# Redesigning a nanobody against a nucleotidyl transferase domain

A phenylalanine projecting from a helix was the landmark of this site on a polymerase nucleotidyl transferase domain-containing protein from Alphaproteobacteria. Leucines, an alanine and a methionine shared its helix, and several aspartates lay on the neighboring strands and loop.

Target sequence: MKKDAALARLRPFERRLRELGISALYLFGSTARDEAGEASDLDLLFEYDPSRPFSLFDQAGAMLELSDGLGAKMDLVSRRGLRGRVRARVEREMVRVF

Starting nanobody (VHH): QVQLQESGGGLVQAGGSLRLSCTTSGFTFDRDYISWFRQAPGEEREFVGEIDRNSGSTRYADSVKGRFTISRDNAKNTFYLQMNSLKTEDTAVYYCARLYSKYDGGLVKWRLDPWGQGTQVTVSS

Predicted starting complex, target first:
């Protein structure tokens, strides 16, 4: 899937994902670099508002919304879990969805 | 590798009870959860509850708290959704799915798969 196609498919989820507590969503990995093959999963990075409760329950809800709506496999990564050189790499290549 | 199969659905009168089963096979020993979802006709699939496979800790959607209970039988590799005080609004296809993390390229990536095929629950008035 091309980067612009992925962004277009992801943007309609903004309202629902914000209702679940997600404050930002980014595309990264091979799709963000326009190097993805047809079988590539989408790599997504998210943030949540730390002033509100956000649990694995909320994350599961967000994953459900994306899985049902896109019909594509995706990997979800919390920005707060990024460390060191991996953080620098991901943040250099990521593209904001919202 | 991991496979899930729901069973135990059927027709039940409002106020009644029903127990669903999610039988698992091919488990790795990663940190994971078994999550229950449901989908009513014409509606989006919604989260019902989940259980940490290792600790047994549970969480529930507000719409089912106090009425539904998730439990496990590790010897049978089976997870249960006990549904009490059923309402017509609980009519749906019920699914179990695995929520897990994997380590890949220095990242902790979360996935929600595989899914079972679903089992129909119908609550009549």

All structures and changes in binding described here came from computation, not experiment. Residues are numbered sequentially along each chain, not by an antibody scheme. Each variant was built on and compared with the template, the best design up to that point, and its mutations were carried forward only where stated.

## 1. R111K/D113E

R111K/D113E, in CDR3, left predicted affinity about the same. Lysine kept the arginine's salt bridges to target D41 and D75 and no longer sat close to the like-charged target K73, which E113 only grazed. Binder K102 lost its bridge to target D75, and binder L112 left target L64. Either positive side chain seemed acceptable at 111.

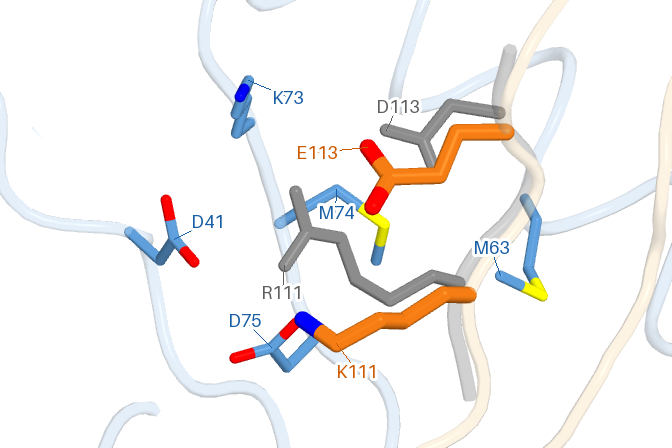
R111K/D113E near target D41, K73 and D75, with old side chains in gray, new ones in orange and target residues in blue. Throughout, dashed lines are the polar contacts of just the one model drawn; the text follows the consensus of the predictions, so the two can differ.

## 2. D52E/L99Y

With D52E/L99Y, computed binding went up, and this variant became the template. In CDR3, L99 had rested on target M63. Tyrosine kept that contact, reached target A60, and hydrogen-bonded to target Q59 and the L56 backbone. CDR2 position 52 made no lasting contact before or after, so the tyrosine was the likelier contributor, though it was not tested alone.

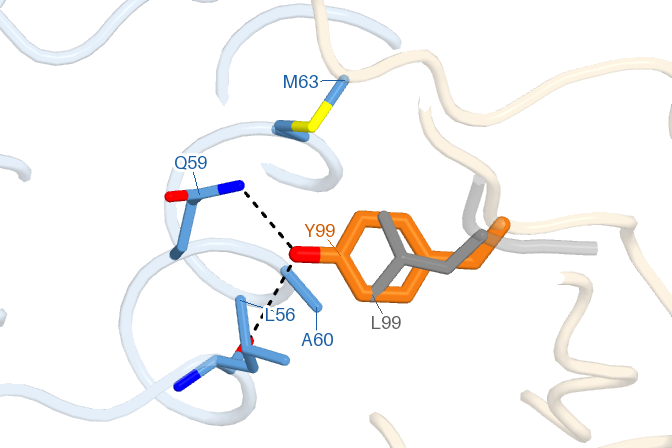
L99Y beside target L56, Q59, A60 and M63.

## 3. Y99F/L112Y

Y99F/L112Y lowered predicted affinity. Lacking the hydroxyl, F99 lay against target L56 and A60 without hydrogen bonds. Y112 only skimmed target A60, M63 and L64, whereas leucine had packed against the last two. Other CDR3 contacts loosened as well. The missing hydrogen bonds were a plausible cause, but the two mutations could not be separated here.

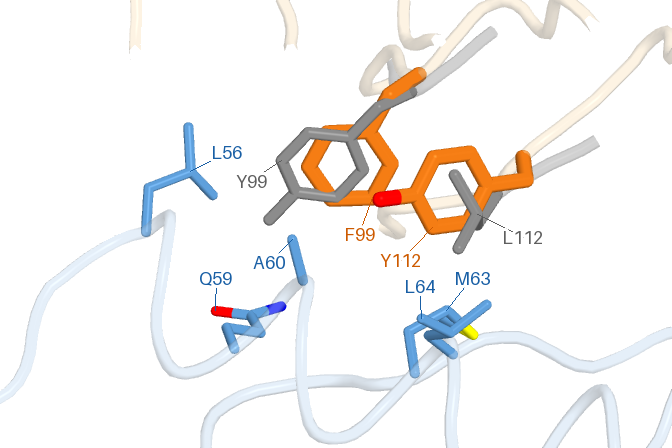
Y99F/L112Y with target L56, Q59, A60, M63 and L64.

## 4. K109H

K109H, in CDR3, caused a large decrease in predicted affinity. The lysine had formed salt bridges with target D43 and D75 while lying across D75 and V77. With histidine, the complex could not be modelled reliably. Shorter and mostly uncharged, histidine probably could not satisfy this acidic patch.

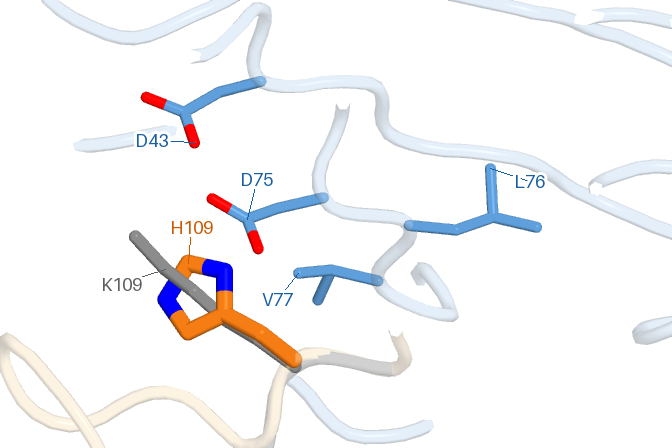
K109H near target D43, D75, L76 and V77.

## 5. Y99V/K109N

Computed binding went far down with Y99V/K109N. No dependable pose emerged, so the new contacts were unknown. Valine lacks the hydroxyl that Y99 had offered the target helix, and asparagine lacks the charge that K109 had offered target D43 and D75. Either loss could have contributed.

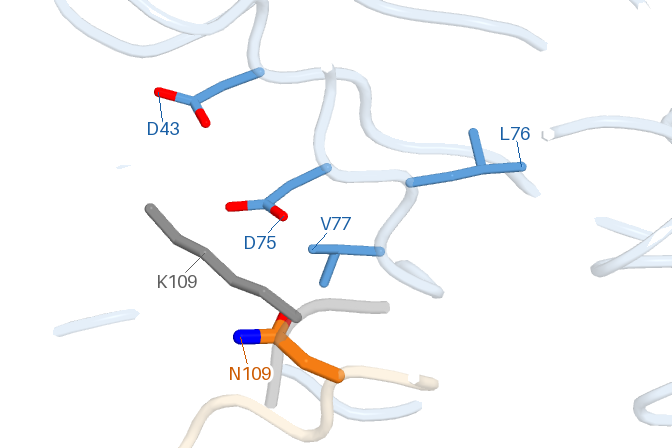
K109N with target D43, D75, L76 and V77.

## 6. G106F/W110Q

Predicted affinity was much lower for the CDR3 pair G106F/W110Q. Glutamine preserved the backbone-to-backbone hydrogen bond with target L76 but lost the tryptophan's packing against target L56, Q59 and M63. Binder Y99 also lost its bond to the target L56 backbone. F106 covered target V86, R89 and V90, where glycine had hardly reached V86, yet this apparently could not make up for the missing indole ring.

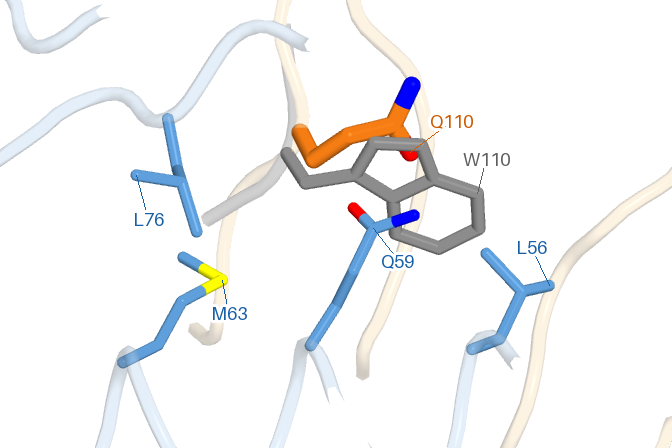
W110Q among target L56, Q59, M63 and L76.

## 7. L107I

L107I made no real difference to computed binding. This CDR3 side chain stayed on target V86 and traded target F28 for V77 and L82, while binder K109 lost its bridge to target D75. The hydrophobic patch appeared to accept either branched shape.

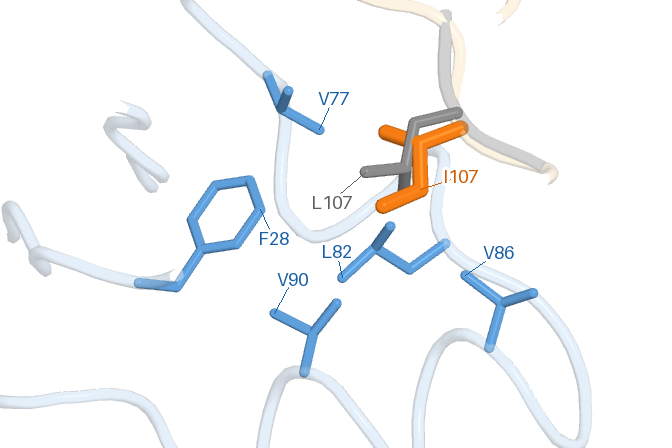
L107I amid target F28, V77, L82, V86 and V90.

## 8. K102H/K109N

After K102H/K109N, predicted affinity decreased sharply. Both CDR3 lysines had paired with target D75, and K109 also with target D43. Their replacements gave no trustworthy structure. Since changing 109 alone had already been so costly, that position was the stronger suspect.

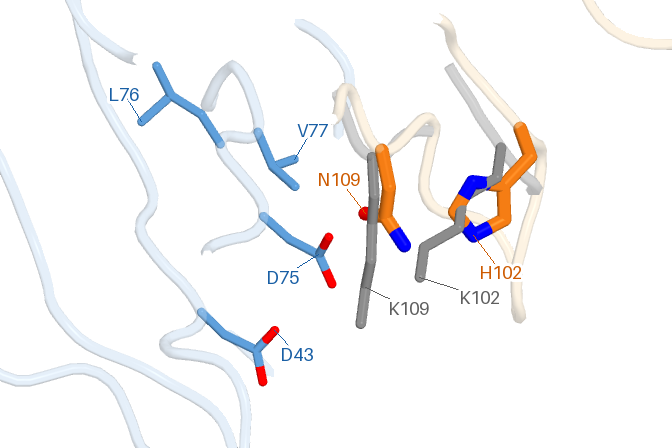
K102H/K109N near target D43, D75, L76 and V77.

## 9. Y33I

Y33I, in CDR1, brought a large increase in predicted affinity and entered the template. Tyrosine had merely brushed target L56, whereas isoleucine packed against L56, F57 and A60. Binder E52 and S57 also settled onto target F57, suggesting that the compact hydrophobic side chain let the helix sit closer. Binder Y99 gained packing on target Q59 but lost its backbone hydrogen bond to L56, and binder K102 lost its bridge to target D75, so neither bond appeared essential.

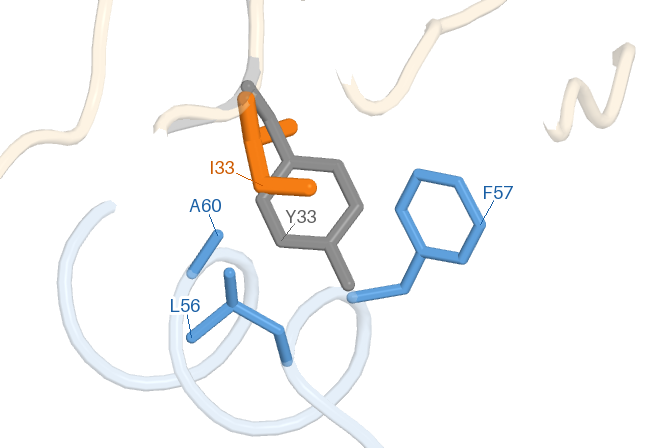
Y33I with target L56, F57 and A60, the old binder superimposed on the new pose.

## 10. E52D/G105P

E52D/G105P sent computed binding down. The shorter aspartate still touched target F57. In CDR3, proline kept the glycine's faint contact with target V86 but not with R89, and binder L107 shifted from target F28 to V77. These small changes did not clearly explain the decline.

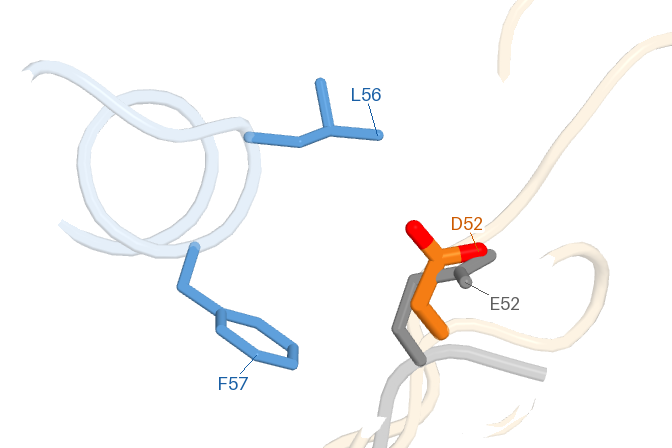
E52D beside target L56 and F57.

## 11. E50W/Y99I

The E50W/Y99I variant had lower predicted affinity. In CDR2, tryptophan met target F57, as glutamate had. I99 retained target A60 and M63 but lost the packing and hydrogen bond with Q59, and binder R111 lost its bridge to target D41. New contacts, including a hydrogen bond from binder R59 to target S55, apparently did not compensate.

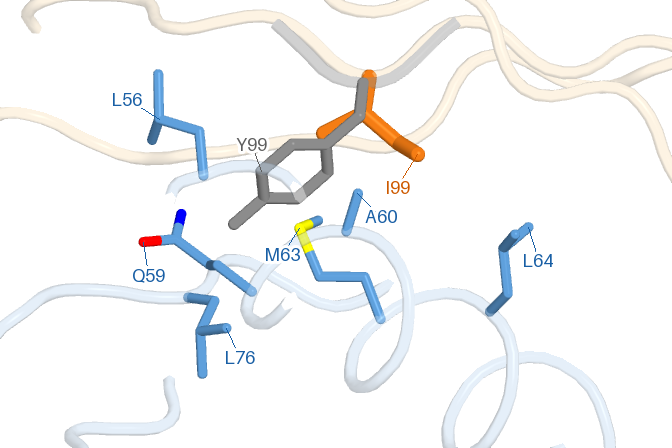
Y99I with target L56, Q59, A60 and M63.

## 12. S35R/R59E

Predicted affinity decreased with S35R/R59E. In CDR1, serine had scarcely reached target L64. Arginine instead packed against target A60, which binder I33 no longer did. CDR2 position 59 stayed on target F57 despite its reversed charge. Crowding at 35 or an acid near target D58 might have been responsible, but the contacts did not settle it.

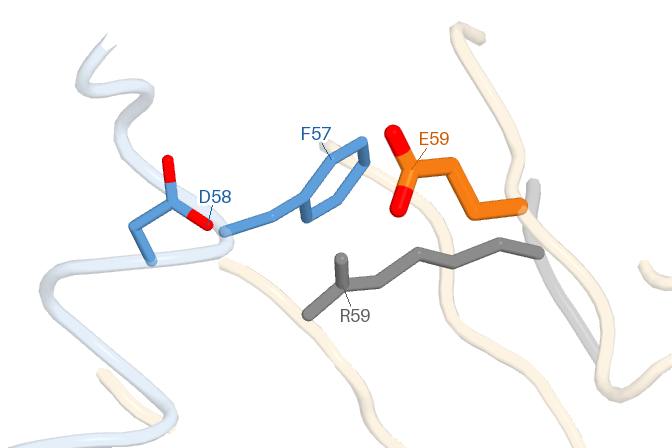
R59E near target F57 and D58.

## 13. E52T/R59L

For the CDR2 pair E52T/R59L, computed binding dropped steeply. Leucine kept the arginine's contact with target F57, but threonine lost the glutamate's. In CDR1, I33 left target F57 and A60, and R31 left target L56. Framework packing and the bridge from binder K102 to target D75 returned, but the looser hold around F57 probably mattered more.

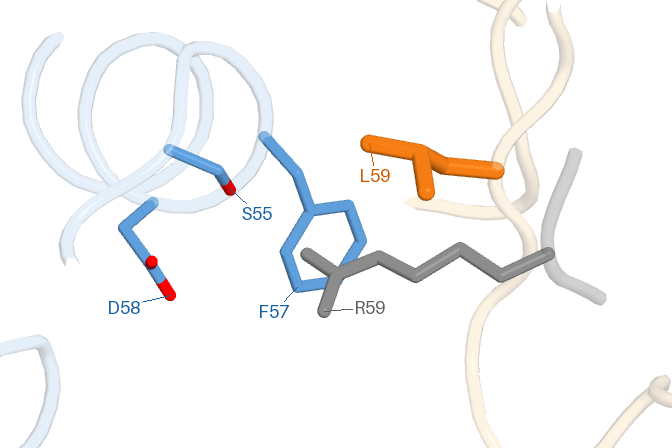
R59L beside target S55, F57 and D58.

## 14. I33Y/K109E

I33Y/K109E made predicted affinity far lower. The binder could not be placed with confidence. The mutations removed the isoleucine that had fitted target L56, F57 and A60, and put a negative charge where lysine had paired with target D43 and D75, presumably turning attraction into repulsion.

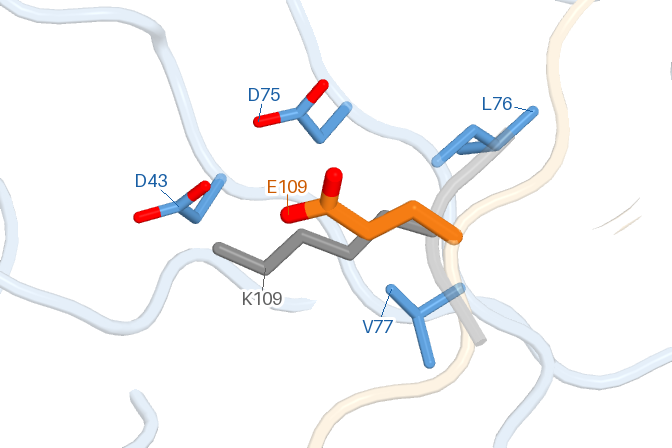
K109E with target D43, D75, L76 and V77.

## 15. I33Y/Y99L

I33Y/Y99L restored two starting residues, and computed binding went down markedly. Y33 held target L56 but not F57 or A60, while L99 held target M63 but not Q59 or A60. Binder R31 and E50 also lost their packing, and framework R45 its bridge to target D68. Despite some contacts gained elsewhere, the result fitted a preference for I33 and Y99 on this helix.

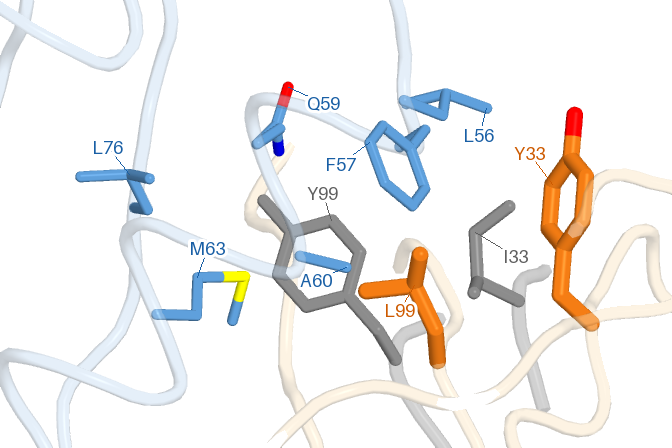
I33Y/Y99L along target L56, F57, Q59, A60 and M63.

## 16. R59L/Y99M

With R59L/Y99M, predicted affinity decreased greatly. L59 made only glancing contact with target F57, where arginine had packed. Methionine spread over target L56, A60 and M63 but lacked the hydrogen bond to Q59. Among other changes, binder K109 lost its bridge to target D75. Every nonpolar replacement for Y99 had accompanied a decline, though always alongside another mutation.

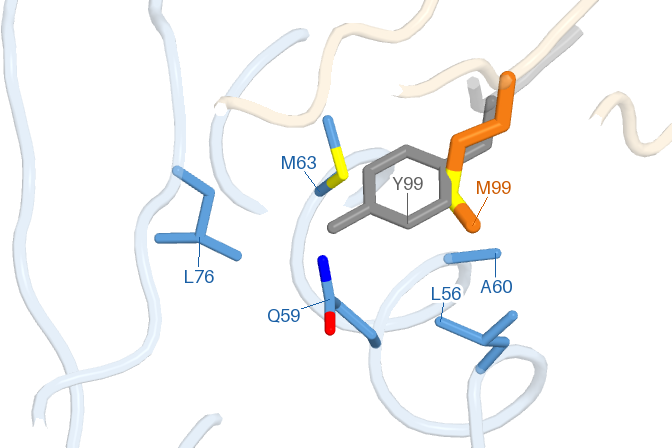
Y99M among target L56, Q59, A60, M63 and L76.

## 17. Y100G/L112Y

Predicted affinity was higher with Y100G/L112Y, and both CDR3 mutations joined the template. Y112 kept the leucine's packing on target M63 and L64 and added A60. Binder Y99 gained target L56, while binder I33 left target A60 and binder W115 left target L64. Position 100 had no stable contact in either form. Y112 had fitted loosely in variant 3, so retaining Y99, or the flexibility of G100, may have helped seat it.

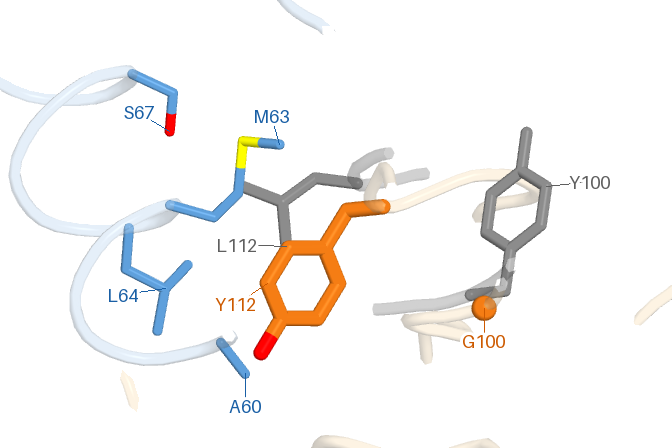
Y100G/L112Y with target A60, M63, L64 and S67.

## 18. R31K

Computed binding was essentially unchanged by R31K, and the template kept its arginine. This CDR1 side chain had leaned on target L56, which lysine only just reached, suggesting that the contact contributed little.

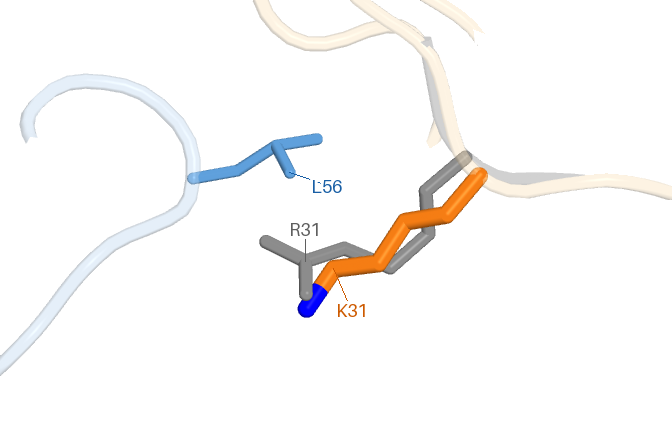
R31K beside target L56.

## The resulting design

Variant 17 was the best overall. It carried Y33I/D52E/L99Y/Y100G/L112Y and had a confidently modelled interface, with far higher predicted affinity than the starting nanobody.

Final sequence: QVQLQESGGGLVQAGGSLRLSCTTSGFTFDRDIISWFRQAPGEEREFVGEIERNSGSTRYADSVKGRFTISRDNAKNTFYLQMNSLKTEDTAVYYCARYGSKYDGGLVKWRYDPWGQGTQVTVSS

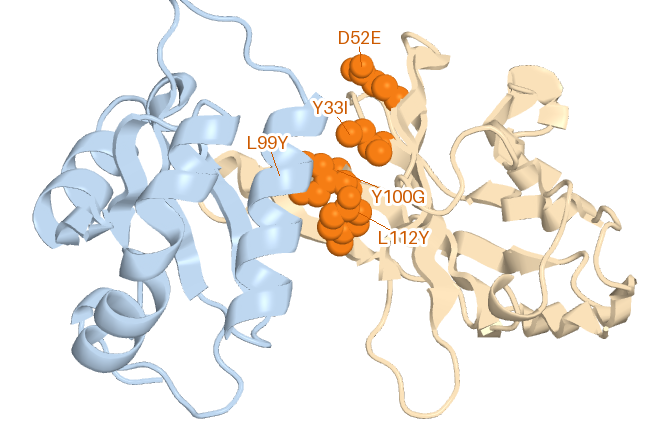
The whole final complex, with the target in pale blue, the binder in pale orange and side chains that differ from the start as orange spheres.

## What this target wants from a binder

Along the target helix from L56 to L64, the predictions favored close hydrophobic packing. The clearest gain came from a compact isoleucine at binder position 33, with binder E50, E52, S57 and R59 gathered around target F57. Paired mutations also supported tyrosine at 99, for its packing and hydrogen bond to target Q59, and a broad tryptophan ring at 110, whose backbone bonded to target L76. Tyrosine at 112 was favored in the company of Y99 and G100.

At the target's acidic patch of D41, D43 and D75, the predictions favored long, positive side chains: lysine at binder position 109, and arginine or lysine at 111. Binder position 107 accepted leucine or isoleucine against target V86.

Computed binding argued most directly against losing the charge at 109 or placing a bulky tyrosine at 33. With less certainty, it also argued against a nonpolar residue at 99, a smaller polar one at 110, and replacing the CDR2 side chains around target F57.